# Fitting a minibinder to an HK97 gp10 family phage protein

This site on an HK97 gp10 family phage protein from Eubacteriales poses a mixed chemical problem. Its loops present hydrophobic side chains among lysines and arginines, so a binder must cover greasy surface while accommodating the positive charge beside it.

Target sequence: MSDDLADFLRGKKQLLQKGLEEKRNDIKELCPSGIKSFFQCLEDWLSDLIEEQMISTSYEVVTVNKQKSGAYKTKRFKLKTGEDEIEFIPNGRTIVGATGKIEMKTKKGNIFFIRDRDGIWKQVISRTPFNVETLTKPYFRGLLKSVLS

Starting minibinder: SIERKILDKLIEIFLFPVEDEKIIKEVLKLVKEKYGDDYYKRLKNLLKAYLNGKDVSDFVKLSISENGRVIIEIGTDKDGNNYDLKFSADASQ

Modelled complex:
Amino acid sequence: MSDDLADFLRGKKQLLQKGLEEKRNDIKELCPSGIKSFFQCLEDWLSDLIEEQMISTSYEVVTVNKQKSGAYKTKRFKLKTGEDEIEFIPNGRTIVGATGKIEMKTKKGNIFFIRDRDGIWKQVISRTPFNVETLTKPYFRGLLKSVLS
Amino acid sequence: SIERKILDKLIEIFLFPVEDEKIIKEVLKLVKEKYGDDYYKRLKNLLKAYLNGKDVSDFVKLSISENGRVIIEIGTDKDGNNYDLKFSADASQ
């Protein structure tokens, strides 16, 4: 390599640009803000499977009974595939982020999503210590595969 | 760390939620030890109101930074009660 410095700097620049492009693409796959947007985002992320009729979706208005705050109405989102059914129930009252918490009820247990202050949805991985993972299209599709297996 | 212990207990109380009197007493003790009587009194007042059904969603905020640091900020409620509390901890592990 007769010009090692120039090649090194070009390679470093290319890696940086590639990393920025990959980060930008990951951001595009994030779920936008809001509980109404959350379910639309899931439908968008699953649109190929819905169009091929491998998954069906539906909405149901339900009353959530909170012992200390009384009852309120919210919209339940359901995914059905074969004999499996997964329900997403918004908890319209979380103390954190003022934005919401969604419980995903599966045959393997309950999974919680929270929306942070910046409007980004995350899965709660553990409670003690508290730990989360950012919800993206590939992450959610992997999660869905795991709970259906 | 004491900051992580406080934060984890507040997450249990507010997010899941857990109304265990033992957890509440423990977090209040830790807050008094770490941040002093003023923080303790403000948090105690908030938790008392919250356990009696106060909606805190408009003034209790959770932030999670890109490096995994978790922050809970508690501001002023609709009635003008200013709690002005901030709790944070580095990412676990």

All structures and binding outcomes here are computed predictions, not measurements. Each trial applies a set of swaps to the incumbent, the best binder so far.

## The first helix and the target's Arg127–Phe130 loop

Trial 1 is E12D+D58W+S63Y. The binder's Glu12 forms a salt bridge with target Arg127, Ser63 grazes target Arg117, and Asp58 has no stable partner. Set against the incumbent, the variant's predicted affinity comes out far behind. No reliable bound structure emerges. The shorter aspartate may fall short of Arg127, though either new aromatic could also interfere.

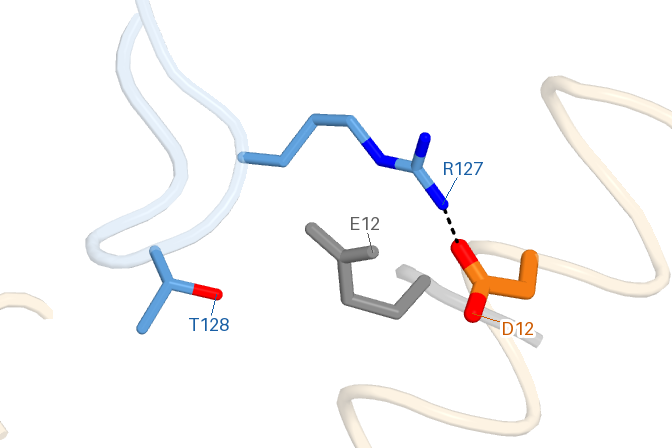
E12D beside target Arg127 and Thr128, with the old side chain gray, the new one orange and target residues blue. Throughout, dashed lines are the polar contacts of just the one model drawn; the text counts only contacts that most of the models share.

Trial 2 is E19K+I64V+V70I. The binder's Glu19 pairs with target Lys68, Ile64 meets target Lys122 and Val132, and Val70 rests on target Phe130. The variant is predicted to bind about as well as the incumbent, which stays. Val64 and Ile70 preserve their contacts while Lys19 disengages, suggesting that the Lys68 salt bridge is dispensable.

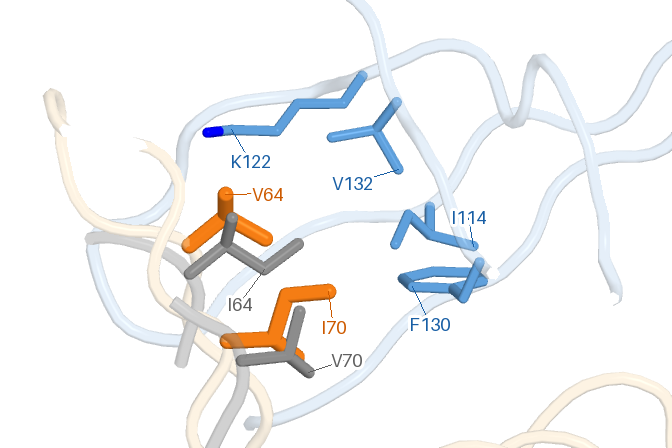
I64V+V70I near target Lys122, Phe130 and Val132.

Trial 3, I11V+F16K, changes binder residues lying against target Phe130 and Arg127, respectively. Placed in the incumbent, the pair shifts predicted binding sharply for the worse. The binder's placement becomes uncertain. Lysine may be repelled by an arginine that phenylalanine could lie flat against, and valine offers less packing surface.

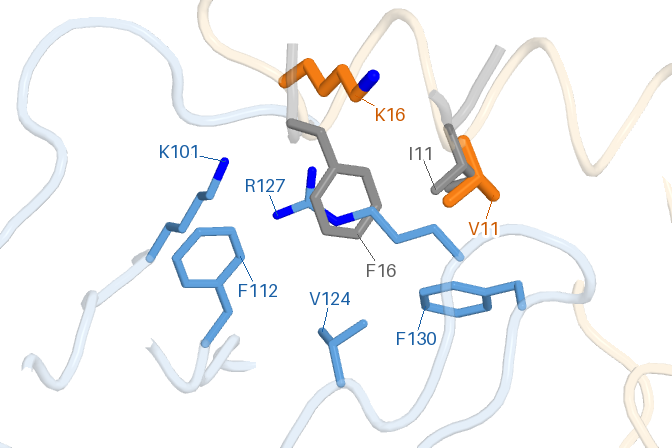
I11V+F16K near target Phe112, Val124, Arg127 and Phe130.

Trial 4, F16Q+D58A, again replaces the binder's ring beside target Arg127, along with the unengaged Asp58. With these swaps, predicted affinity falls steeply, and no dependable complex results. Glutamine is neutral, so losing the ring may matter even without charge repulsion.

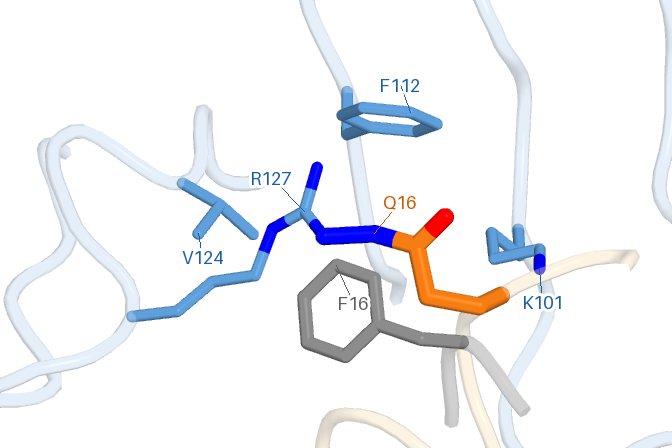
F16Q facing target Phe112, Val124 and Arg127.

## The first strand and the target's Ile95–Gly97 loop

Trial 5 is D8S+F14L+L62F. The binder's Asp8 touches target Pro129 and hydrogen-bonds to the Phe130 backbone, Phe14 brushes target Ile95, and Leu62 sits against target Val96. The combination makes for a worse binder in the prediction. Its bound geometry is unresolved, leaving a lost hydrogen bond or crowding by Phe62 as possibilities only.

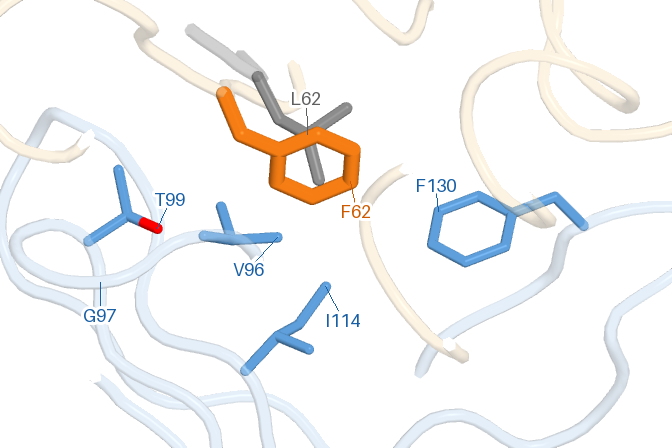
L62F near target Val96, Gly97 and Ile114.

Trial 6 is V60S+K61S. The binder's Val60 shares a backbone hydrogen bond with target Gly97, and Lys61 skims target Val96 and Gly97. In computed affinity, the variant comes out ahead and becomes the incumbent. Ser60 touches target Val96 and hydrogen-bonds to the Gly97 backbone, while Ser61 meets target Arg117. Nearby contacts rearrange, and binder Asp55 loses its salt bridge to target Arg93. Smaller side chains may let the strand settle, and removing a lysine near Arg117 may ease repulsion.

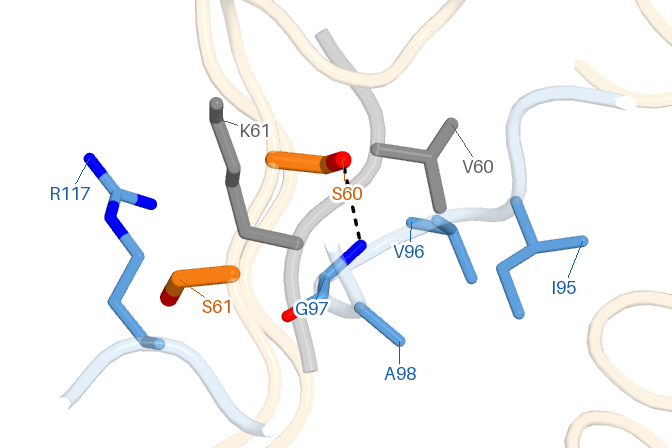
V60S+K61S alongside target Val96, Gly97 and Arg117.

Trial 7 is G53E+L62H. The binder's Gly53 lies just within reach of target Lys68, and Leu62 now touches target Gly97 and bonds to its backbone. Next to the incumbent, the variant is expected to bind far worse. It has no trustworthy docked structure. Polar histidine may suit this spot poorly, or the binder's loop may need glycine's flexibility.

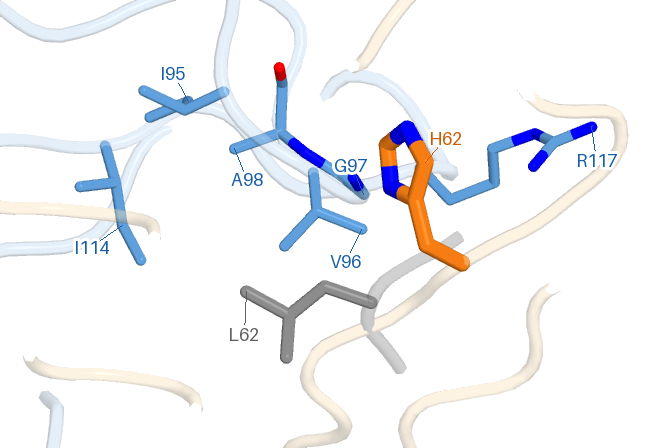
L62H, laid onto the earlier design's pose, near target Val96, Gly97 and Arg117.

Trial 8 is F14L+F16Q+E66D. The binder's Phe14 now leans on target Val96, Phe16 covers target Phe112, Val124 and Arg127, and Glu66 has no lasting contact. These swaps shift modelled binding very unfavorably, leaving the complex ill-defined. Every variant replacing Phe16 has suffered, consistent with a hydrophobic patch that needs covering, although other swaps always came along.

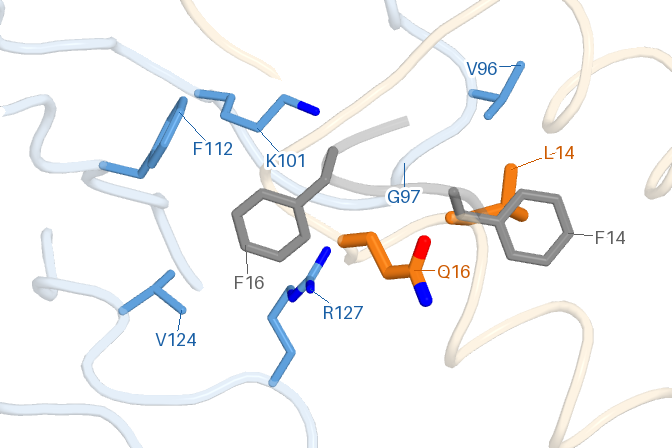
F14L+F16Q near target Val96, Phe112, Val124 and Arg127.

## The loop after the first helix and the strand beside target Val132

Trial 9 is P17E+E19D+I64V. The binder's Pro17 grazes target Lys101, and Glu19 pairs with target Lys68. Binder Ile64 contacts target Phe130 and Val132 while its backbone bonds to Lys122. Through these swaps, predicted affinity rises greatly, and the variant becomes the incumbent.

Glu17 forms a salt bridge with target Lys66 and touches Thr94, Asp19 disengages, and Val64 gives up only Phe130. Binder Phe14 gains a backbone hydrogen bond with target Ile95. Since I64V and loss of the Lys68 bridge accompanied an even result in trial 2, P17E is the likeliest contributor, though it is not isolated. Replacing proline may free the backbone as well as adding complementary charge.

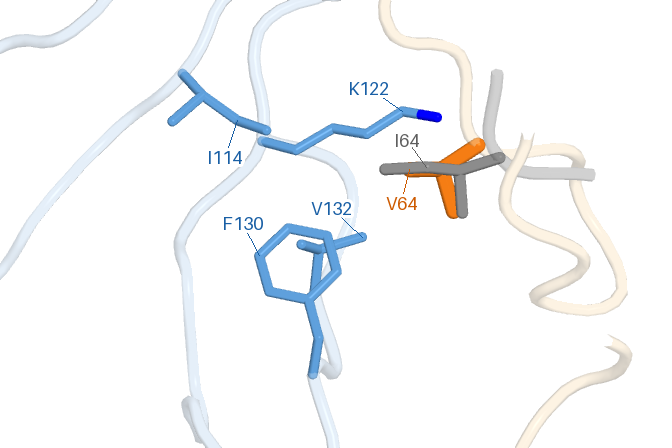
I64V beside target Lys122, Phe130 and Val132.

Trial 10 is D8E+S61V+V64I. The binder's Asp8 meets target Pro129 and Phe130, Ser61 meets target Arg117, and Val64 meets target Lys122 and Val132. The result is a much worse predicted binder. Glu8 and Val61 retain their partners, but Ile64 loses the Lys122 hydrogen bond as it reaches Phe130. The bond from binder Phe14 to target Ile95 also disappears, so the added bulk may displace the binder.

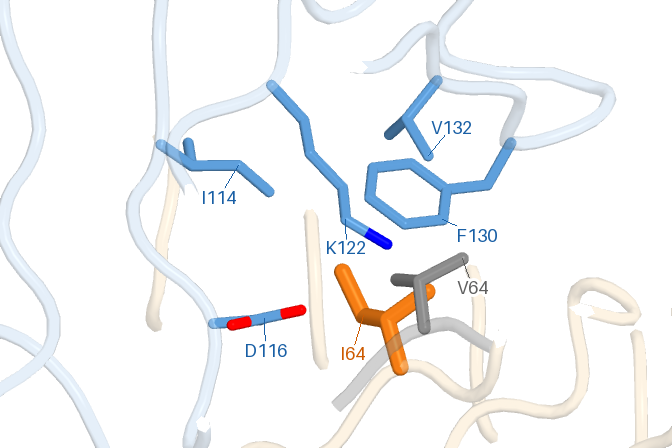
V64I among target Asp116, Lys122, Phe130 and Val132.

## The hydrophobic center around target Ile114

Trial 11 is F14M+L15S+V70Y. The binder's Phe14 holds target Ile95, Leu15 nestles among target Ile95, Val96, Lys101, Ile114 and Phe130, and Val70 also touches Phe130. Predicted affinity comes out far behind the incumbent's. Met14 trades Ile95 for Val96, and Ser15 loses Ile114 and Phe130, while Tyr70 adds a hydrogen bond to target Asn131. New polar contacts probably cannot repay the loss of central hydrophobic packing.

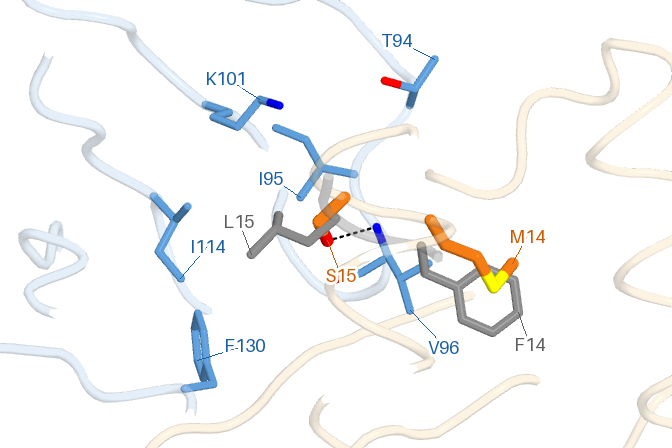
F14M+L15S near target Ile95, Val96, Ile114 and Phe130.

Trial 12, L15Y+V64I+R69K, changes that same central leucine, the valine beside target Val132, and an arginine with no steady partner. The variant is modelled to bind far worse than the incumbent. Tyr15 bonds to the target's Val96 backbone but loses Phe130, Ile64 broadens its contacts, and Lys69 stays free. Binder Phe14 leaves target Ile95, suggesting that larger residues disturb the fit.

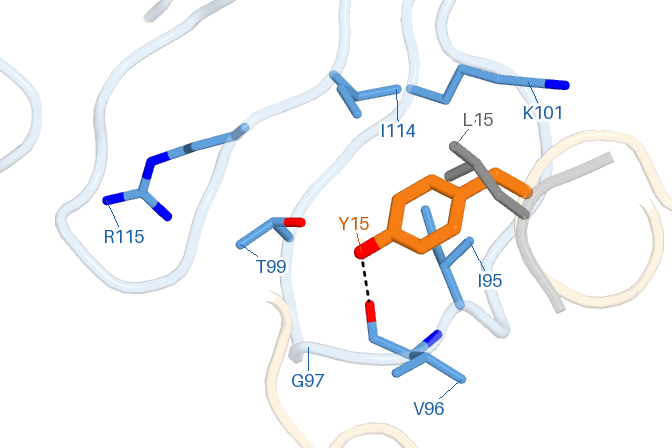
L15Y among target Ile95, Val96, Lys101 and Ile114.

## The flanking helix and strand contacts

Trial 13 is E12W+L62P. The binder's Glu12 pairs with target Arg127, while Leu62 now touches target Val96 and shares a backbone hydrogen bond with Arg117. Together the swaps shift predicted binding strongly downward. No convincing binding mode remains. Tryptophan cannot form the salt bridge, and proline, lacking an amide hydrogen, may disrupt strand pairing.

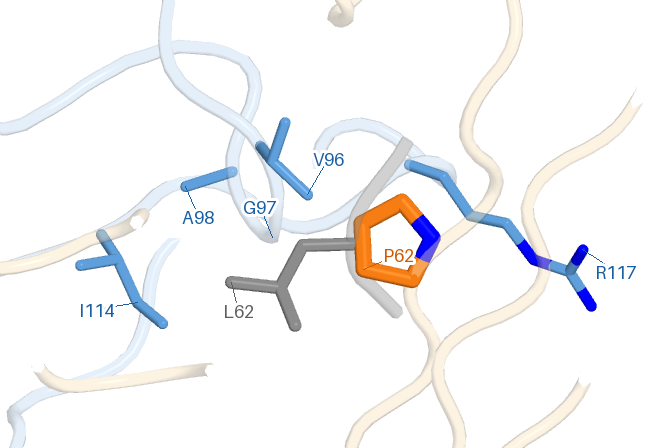
L62P near target Val96, Ile114 and Arg117.

Trial 14 is R4F+E12I+V64M. The binder's Arg4 bonds to the target's Phe130 backbone, Glu12 pairs with target Arg127, and Val64 lies against target Val132. Once these are changed, computed affinity falls sharply. Phe4 touches target Pro129 without the hydrogen bond, Ile12 merely brushes target Thr128, and Met64 adds Phe130. Binder Phe14 again loses its backbone bond. Greasy replacements seem poor substitutes for the helix's polar contacts.

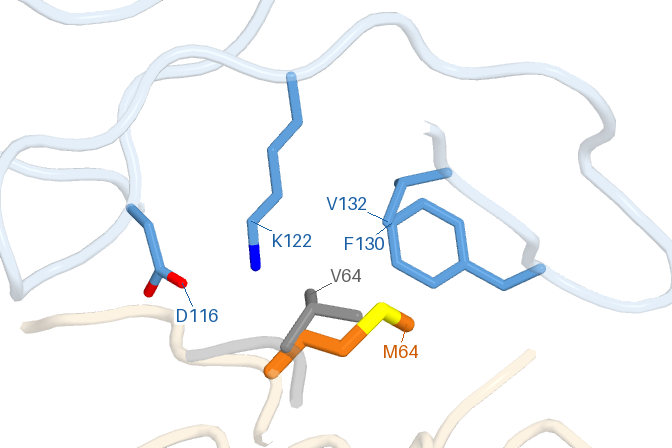
V64M beside target Lys122, Phe130 and Val132.

Trial 15, L62Q+S92A, alters binder residues resting on target Val96 and Pro129, respectively. The pair makes for a far worse binder in the model. Both contacts persist, but the backbone bonds to target Arg117 and Ile95 vanish. Polar glutamine may fit poorly here, in keeping with an apparent preference for leucine's shape and hydrophobicity.

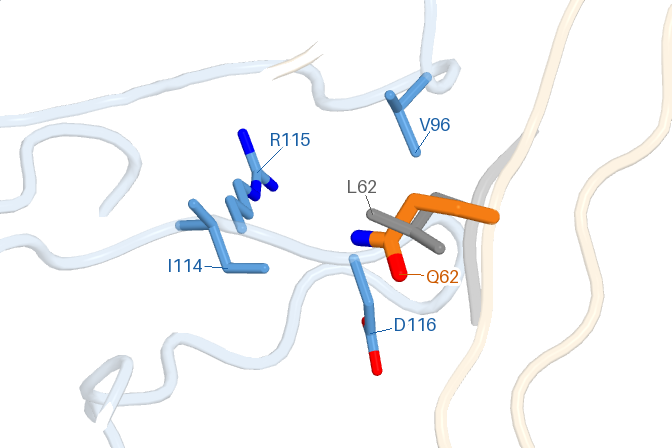
L62Q near target Val96, Ile114 and Asp116.

Trial 16 is R4P+I11L+I72W. The binder's Arg4 and Ile11 both engage target Phe130, while Ile72 grazes target Ile95. The variant's expected affinity comes out behind the incumbent's. Leu11 keeps Phe130 and Trp72 settles against Ile95, but Pro4 disengages and binder Phe14 loses its backbone bond. Proline may unsettle the helix, or tryptophan may nudge the target loop.

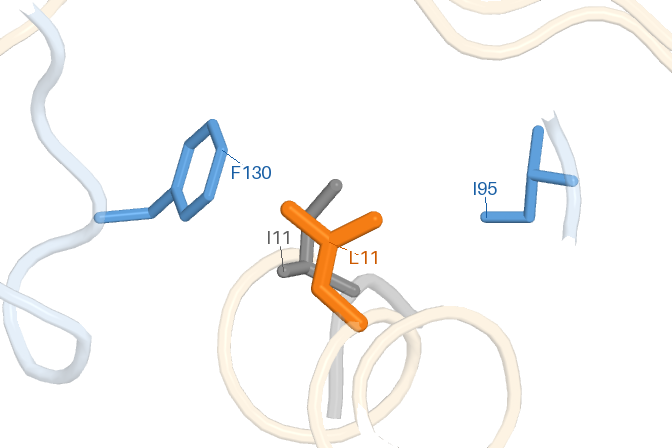
I11L with target Ile95 and Phe130.

## The whole interface

The best design comes from trial 9 and carries P17E+E19D+V60S+K61S+I64V. It is predicted to bind far better than the start, with a confidently modelled interface.

Final sequence: SIERKILDKLIEIFLFEVDDEKIIKEVLKLVKEKYGDDYYKRLKNLLKAYLNGKDVSDFSSLSVSENGRVIIEIGTDKDGNNYDLKFSADASQ

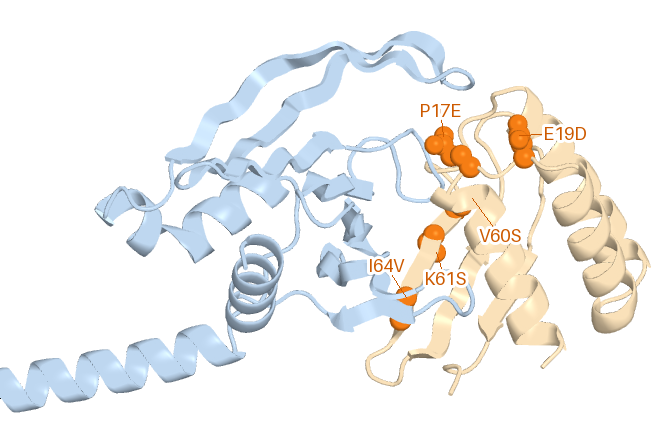
The final complex, with the target pale blue, the binder pale orange and side chains that differ from the start as orange spheres.

Because swaps always came in groups, preferences at single positions are inferences. The predictions favor a closely fitted hydrophobic center on the binder: Phe14, Leu15 and Leu62 against the target's Ile95–Val96 loop, Phe16 over target Phe112 and Val124, and aliphatic residues at 11 and 70 against target Phe130. Around it, they favor acidic binder residues, with Glu12, Glu17 and Glu73 facing target Arg127, Lys66 and Arg117, respectively. Binder Arg4 and Asp8 supply hydrogen bonds to the Phe130 backbone, and the first strand fares best with serines at 60 and 61 and valine at 64.

The predictions disfavor polar replacements at binder positions 15, 16 and 62, extra bulk at 15, 62 and 64, and proline within the contacting helix or strand. Added contacts do not appear to pay when they cost the backbone hydrogen bond between binder Phe14 and target Ile95.